Replacements in a minibinder against a Streptomyces STAS domain-containing protein

Target sequence: MTTHPHHLQLTTVDTQDSVRIEAHGNLDHDSAGLLLNEVTAQLAARPAMTDLHLHFTDLGTVDSMGLSTLLMIGRRANAAGVQLHLDDRPTRLDRLLRLTGTLDHLTAPPR

Starting binder sequence: MEEEEEESEGLRELEELFDYFLERLARKYGIDESILRRLLRRAVKRIKKEGIEDEQELLRAFADVLEEAIEIFIGKAEAQ

The two are predicted to dock like this:
Amino acid sequence: MTTHPHHLQLTTVDTQDSVRIEAHGNLDHDSAGLLLNEVTAQLAARPAMTDLHLHFTDLGTVDSMGLSTLLMIGRRANAAGVQLHLDDRPTRLDRLLRLTGTLDHLTAPPR
Amino acid sequence: MEEEEEESEGLRELEELFDYFLERLARKYGIDESILRRLLRRAVKRIKKEGIEDEQELLRAFADVLEEAIEIFIGKAEAQ
Repeated sequence: MTTHPHHLQLTTVDTQDSVRIEAHGNLDHDSAGLLLNEVTAQLAARPAMTDLHLHFTDLGTVDSMGLSTLLMIGRRANAAGVQLHLDDRPTRLDRLLRLTGTLDHLTAPPR
Repeated sequence: MEEEEEESEGLRELEELFDYFLERLARKYGIDESILRRLLRRAVKRIKKEGIEDEQELLRAFADVLEEAIEIFIGKAEAQ
């Protein structure tokens, strides 16, 4: 039995025009700020970025804070002209995004 | 009556985002938009009264709005 809850762990891999952020753990009120901060930093550091991939390997829970954070990430990516991709979504996240009608919005080409 | 308070840039950003999203949600499910916007206005008033400017605290307040909105449309679907 572990004595500590797992938080979100992020691994960022960049290429020429893309950034991939692999998220492992929970996306909730304790951890969602970590993801938003990392995305915001990568967008600022790489003005030539065209694609941002969020890869949800072994994602545990996603709550309303997680969804709200994803909406803000989508807004900031769109403002920067960056295409957002939500890769390897676990079934629960996929259902939440489809039920709320947010998946198409989040992954639409930037305007 | 003096009702005006200054709005932080973070609050304005989130208010615009959630106003847009709640409008889309209301259209998608045929929900009365005014119900969802009342939830948003309540949260904005609380944020202004308490002087909340921290981005993560703002996101938490708006996450509560989103959770209530989702409960409304899920509850409507289950009542059918």

All structures and outcomes here are computed, and any effect on binding remains a prediction until it is tested at the bench.

The first mutant changes Glu13 to Arg in the binder's first helix, and it ranks far worse than the starting design, which serves as the baseline. Glu13 lies against the target's Met72 and Arg75 and forms salt bridges with Arg75 and Arg76. With Arg in its place, the binder cannot be positioned reliably on the target. The likely cause is the charge reversal, which puts a positive side chain beside positive target residues. Glu13 stays.

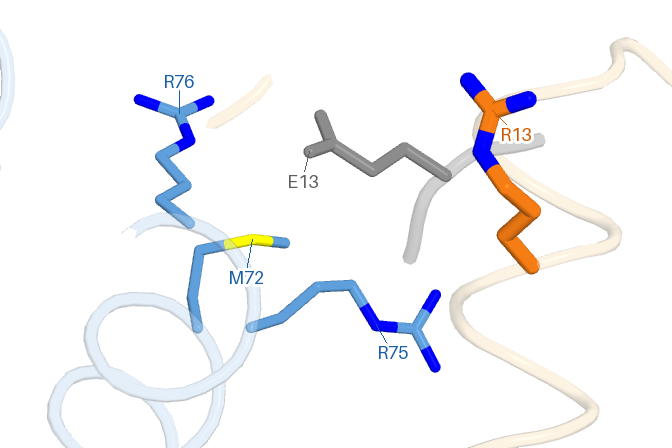
Binder Glu13 to Arg near the target's Met72, Arg75 and Arg76, with the old side chain in gray, the new one in orange and target residues in blue. In every panel, a dashed line is a polar contact in that particular model; some don't hold up in repeat predictions, and the text doesn't count them.

Asp19 to Thr, also in the first helix, ranks better. Neither side chain makes a lasting contact with the target, although binder Leu59, over in the third helix, now reaches the target's Thr69. The replacement removes a negative charge and might subtly alter how the helices sit, but the contacts offer no direct explanation. This mutant becomes the baseline.

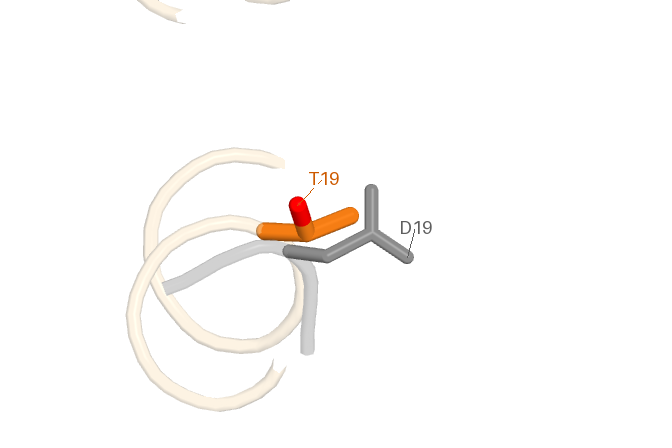
Binder Asp19 to Thr, with no target residue near enough to draw.

Changing Glu55 to Ala in the third helix gives a far worse ranking. Glu55 forms a salt bridge with the target's Arg76, whereas Ala is short and uncharged and loses touch with the target. Elsewhere, binder Lys28 gains a hydrogen bond to the backbone of target Arg98, and binder Ile74 meets target Thr100, but these evidently do not compensate. As with Glu13, an acidic partner for the target's arginines appears important, and Glu55 is kept.

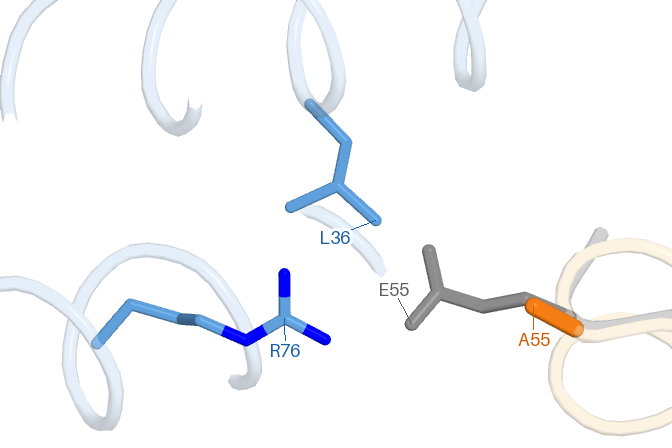
Binder Glu55 to Ala beside the target's Leu36 and Arg76.

Leu25 to Ile leaves the ranking essentially unchanged. Leu25, in the first helix, rests against the target's Thr100, while Ile, which branches closer to the backbone, only grazes it. Binder Phe73 picks up target Leu99, and binder Arg60 loses its contact with target Met65. The position seems to tolerate this change of hydrophobic shape, and the baseline retains Leu.

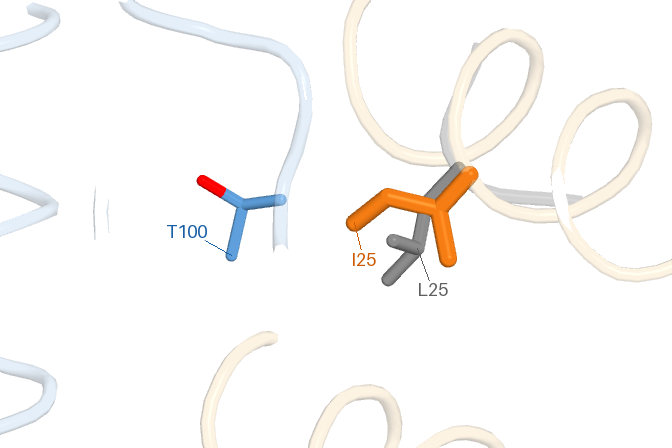
Binder Leu25 to Ile next to the target's Thr100.

The mutant carrying Ala63 to Asn ranks worse. Ala63, in the third helix, sits against the target's Ser64 and Met65 and hydrogen-bonds to Ser64 through its backbone. Asn touches both residues and also Ser68, with hydrogen bonds to the two serines and the backbone of Met65. However, binder Leu59 parts from target Thr69. A larger polar group may crowd this close approach, or its new bonds may not repay the cost of shedding water. Ala63 remains.

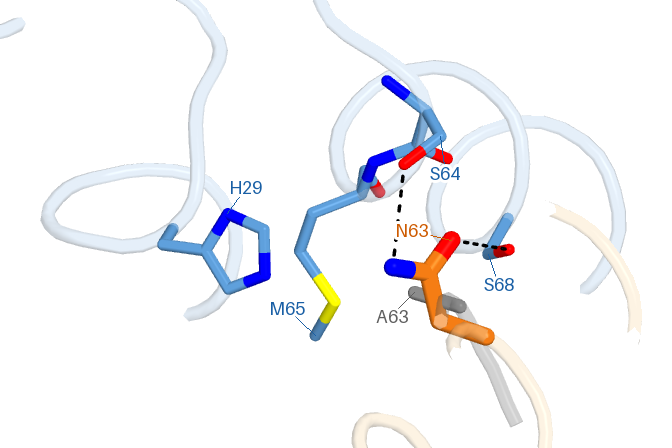
Binder Ala63 to Asn among the target's His29, Ser64, Met65 and Ser68.

With Tyr29 to Phe in the first helix, the design again ranks worse. Tyr29 hydrogen-bonds to the backbone of the target's Leu99, while Phe, lacking the hydroxyl, holds no contact with the target. Binder Ile74 also loses Leu99, though binder Phe18 gains target Leu71. One reading is that a bulky ring with no polar group suits this spot by the target backbone poorly. The replacement is dropped.

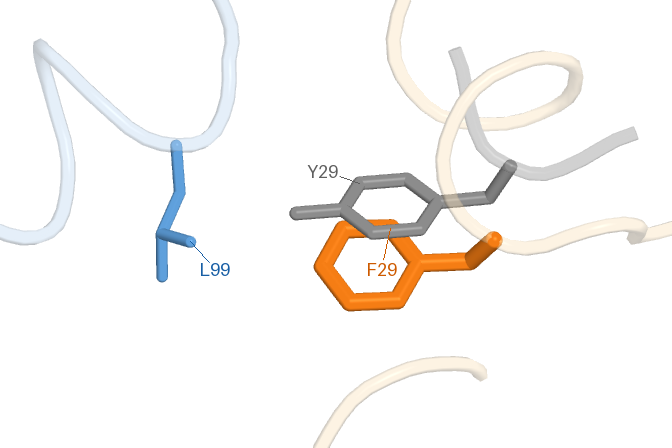
Binder Tyr29 to Phe near the target's Leu99.

Phe18 to Ser ranks far worse than the baseline. The Phe ring extends from the first helix to the target's Ser68, and the small, polar Ser does not bridge that distance. The penalty is large for the contact lost, so the ring may also fill space between the binder's own helices and help hold the binding surface in shape. Phe18 is retained.

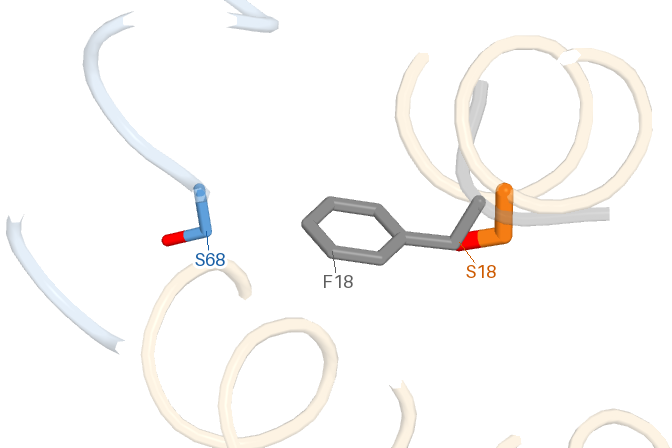
Binder Phe18 to Ser opposite the target's Ser68.

Shortening Glu67 to Asp in the third helix makes the design rank worse. Both acids touch the target's Ser64 and hydrogen-bond to it, but in the mutant the backbone hydrogen bond from binder Ala63 to Ser64 disappears. The shorter side chain may need a small shift to reach the serine, and Asp is also generally less favorable in a helix. The baseline is unchanged.

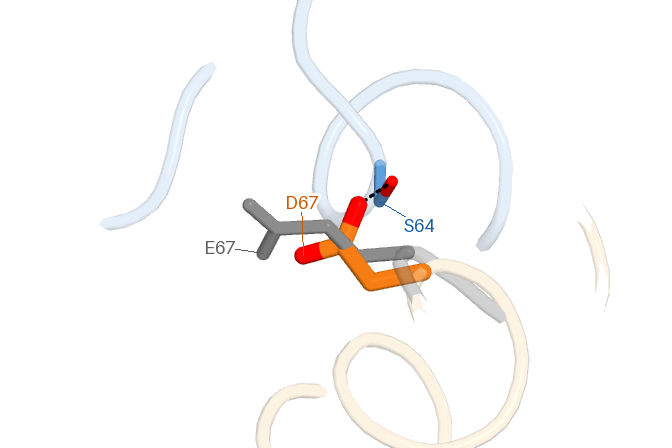
Binder Glu67 to Asp at the target's Ser64.

The next mutant combines Gln56 to Ile with Glu67 to Lys, both in the third helix, and ranks better. Ile lies against the target's Gly33, as Gln does, and a nonpolar side chain plausibly suits the flat surface that glycine leaves on a helix. Lys stays against the target's Ser64 without the hydrogen bond Glu makes, so that bond appears dispensable in this combination. Because the replacements arrive together, the gain cannot be assigned to either. Both enter the baseline.

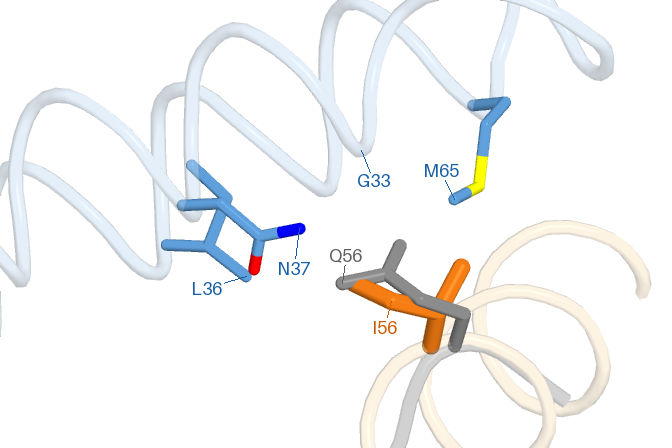
Binder Gln56 to Ile with the target's Gly33, Leu36, Asn37 and Met65.

Tyr29 to Gly together with Ile56 to Met ranks level with the new baseline. Gly gives up both the hydrogen bond and the side-chain contact with the target's Leu99, while the longer Met covers target Ala32 as well as Gly33. Binder Phe18, Lys28 and Leu66 gain contacts with target Leu71, Thr100 and Ser68, respectively; binder Phe21 loses target His105, and binder Ile70 loses Thr100. The replacements could be offsetting each other, or Tyr29 may be less necessary than the Phe mutant suggests. Neither is carried forward.

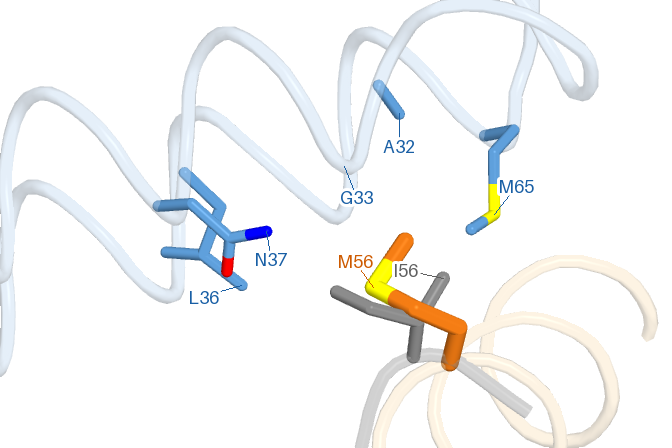
Binder Ile56 to Met with the target's Ala32, Gly33, Leu36, Asn37 and Met65.

Ile56 to Val makes no appreciable difference to the ranking. Val keeps the branched, nonpolar shape and still lies against the target's Gly33, which suggests that the extra carbon of Ile adds little here. The baseline keeps Ile.

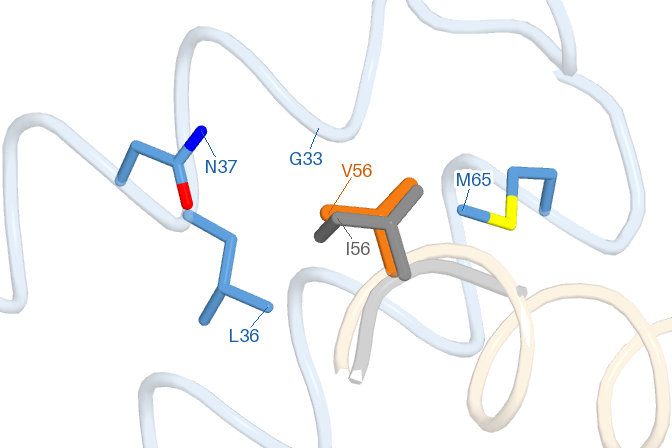
Binder Ile56 to Val near the target's Gly33, Leu36, Asn37 and Met65.

For Arg24 to Leu, in the first helix, the ranking also holds steady. Arg24 touches the target's His105 and hydrogen-bonds to it, whereas Leu merely brushes target Thr100 and Gly101. That hydrogen bond seems to contribute little, perhaps because water can satisfy the same polar groups. Arg24 stays in place.

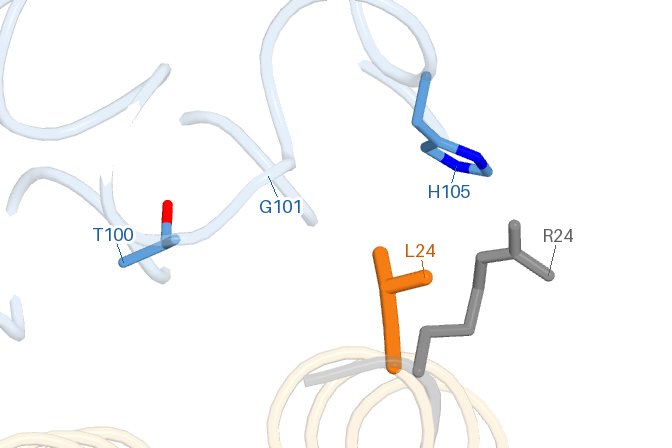
Binder Arg24 to Leu near the target's Thr100, Gly101 and His105.

Pairing Tyr20 to Pro with Leu25 to Ile produces a mutant that ranks worse. Tyr20 lies against the target's His105 and hydrogen-bonds to it, and Pro does neither. Ile25 maintains the contact with target Thr100. Binder Phe21 also loses His105, while binder Phe18 gains target Leu71. Since Leu25 to Ile alone is neutral on an earlier baseline, suspicion falls on the proline, which lacks the backbone NH needed to continue the first helix smoothly. Both replacements are set aside.

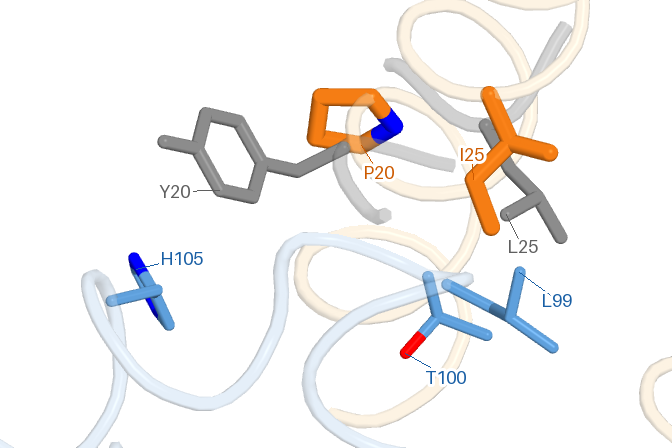
Binder Tyr20 to Pro and Leu25 to Ile with the target's Leu99, Thr100 and His105.

Phe73 to Ala, in the third helix, ranks better. Phe73 touches the target's Thr100 in the starting design, but it has no persistent target contact in the current baseline, and neither does Ala. The visible gain is elsewhere, in a hydrogen bond from binder Arg24 to the backbone of target Gly101. Swapping an unengaged ring for a small, helix-favoring residue may let the binder settle differently, though the contacts do not establish this. The mutant is the new baseline.

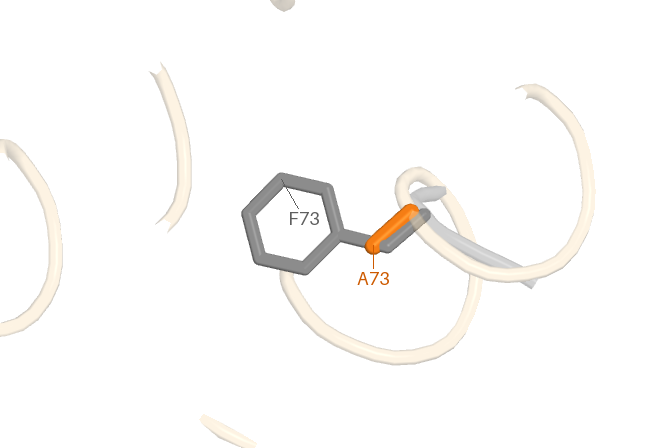
Binder Phe73 to Ala, with no target residue close enough to appear.

On its own, Tyr20 to Pro ranks worse. Position 20 again loses the target's His105, and its neighbors in the first helix are disturbed: Phe21 moves from His105 to target Thr100, Arg24 loses its bond to target Gly101, and Leu25 leaves Thr100. New contacts from binder Phe18 to target Leu71 and from binder Lys28 to the backbone of target Arg98 do not make up for this. The pattern fits a distorted helix, although that effect cannot be separated from the loss of the ring. Tyr20 is kept.

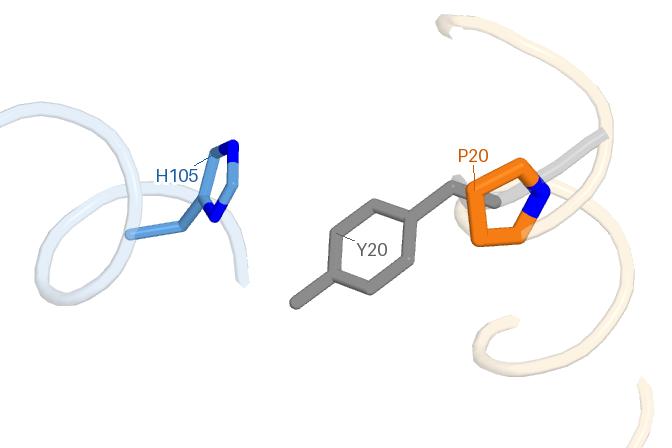
Binder Tyr20 to Pro beside the target's His105.

Ile56 to Val, now on the baseline containing Ala73, once more ranks on a par with it. Val preserves the contact with the target's Gly33, and binder Leu66 additionally touches target Ser68. Either branched side chain appears adequate for this surface, and Ile remains.

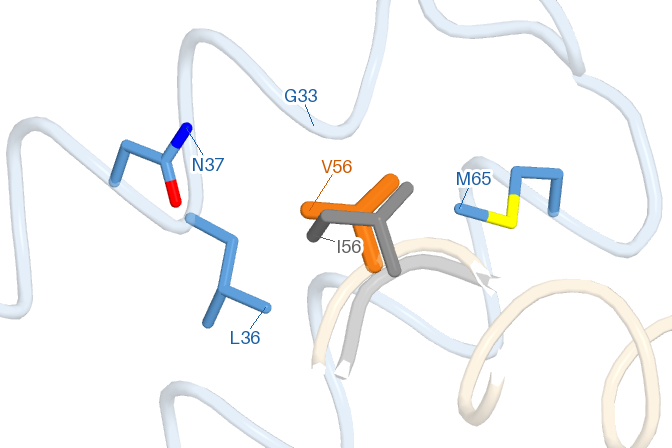
Binder Ile56 to Val alongside the target's Gly33, Leu36, Asn37 and Met65.

Tyr29 to His ranks neither better nor worse. His preserves the hydrogen bond to the backbone of the target's Leu99 but not the side-chain contact, and binder Lys28 now touches Leu99. With Phe ranking worse, this suggests that a ring here should carry a polar group, while the Gly-containing mutant shows that the bond can be lost without penalty in at least one setting. Tyr29 is retained.

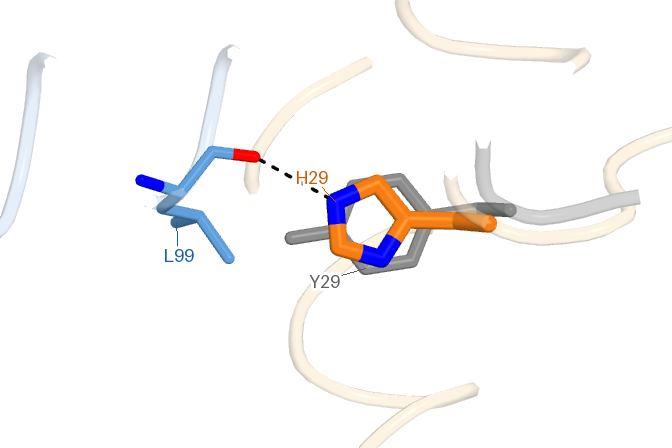
Binder Tyr29 to His near the target's Leu99.

The best design overall carries Asp19 to Thr, Gln56 to Ile, Glu67 to Lys and Phe73 to Ala. It ranks far better than the starting design, and its interface is predicted with confidence.

Final binder sequence: MEEEEEESEGLRELEELFTYFLERLARKYGIDESILRRLLRRAVKRIKKEGIEDEIELLRAFADVLKEAIEIAIGKAEAQ

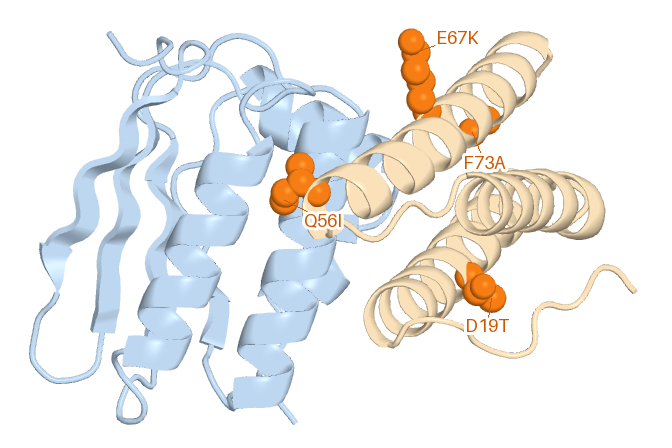
The whole final complex, with the target in pale blue, the binder in pale orange and the side chains that differ from the start as orange spheres.

For this target, the predictions favor acidic binder residues facing Arg75 and Arg76. Glu13 and Glu55 are both highly sensitive, and Glu16 also pairs with Arg75. They favor a large hydrophobic side chain at binder position 18, by the target's Ser68, and a small one at 63, by Ser64 and Met65. Binder Leu14, Leu17, Phe21, Leu59, Leu66 and Ile70 supply further nonpolar contacts, to target residues that include Met65, Leu67, Leu71, Met72 and Thr100, though none is varied here.

Toward the target's Leu99 and His105, the predictions favor an unbroken first helix with Tyr at 20 and Tyr or His at 29, while 24 and 25 tolerate the replacements tried. Ile or Val serves at 56 over the target's Gly33, and Lys at 67 is favored in combination with Ile56. Thr19 and Ala73 help without touching the target. The choices predicted to be unfavorable are a positive charge at 13, removal of the acid at 55 or the ring at 18, Pro at 20, Phe at 29, Asn at 63 and Asp at 67.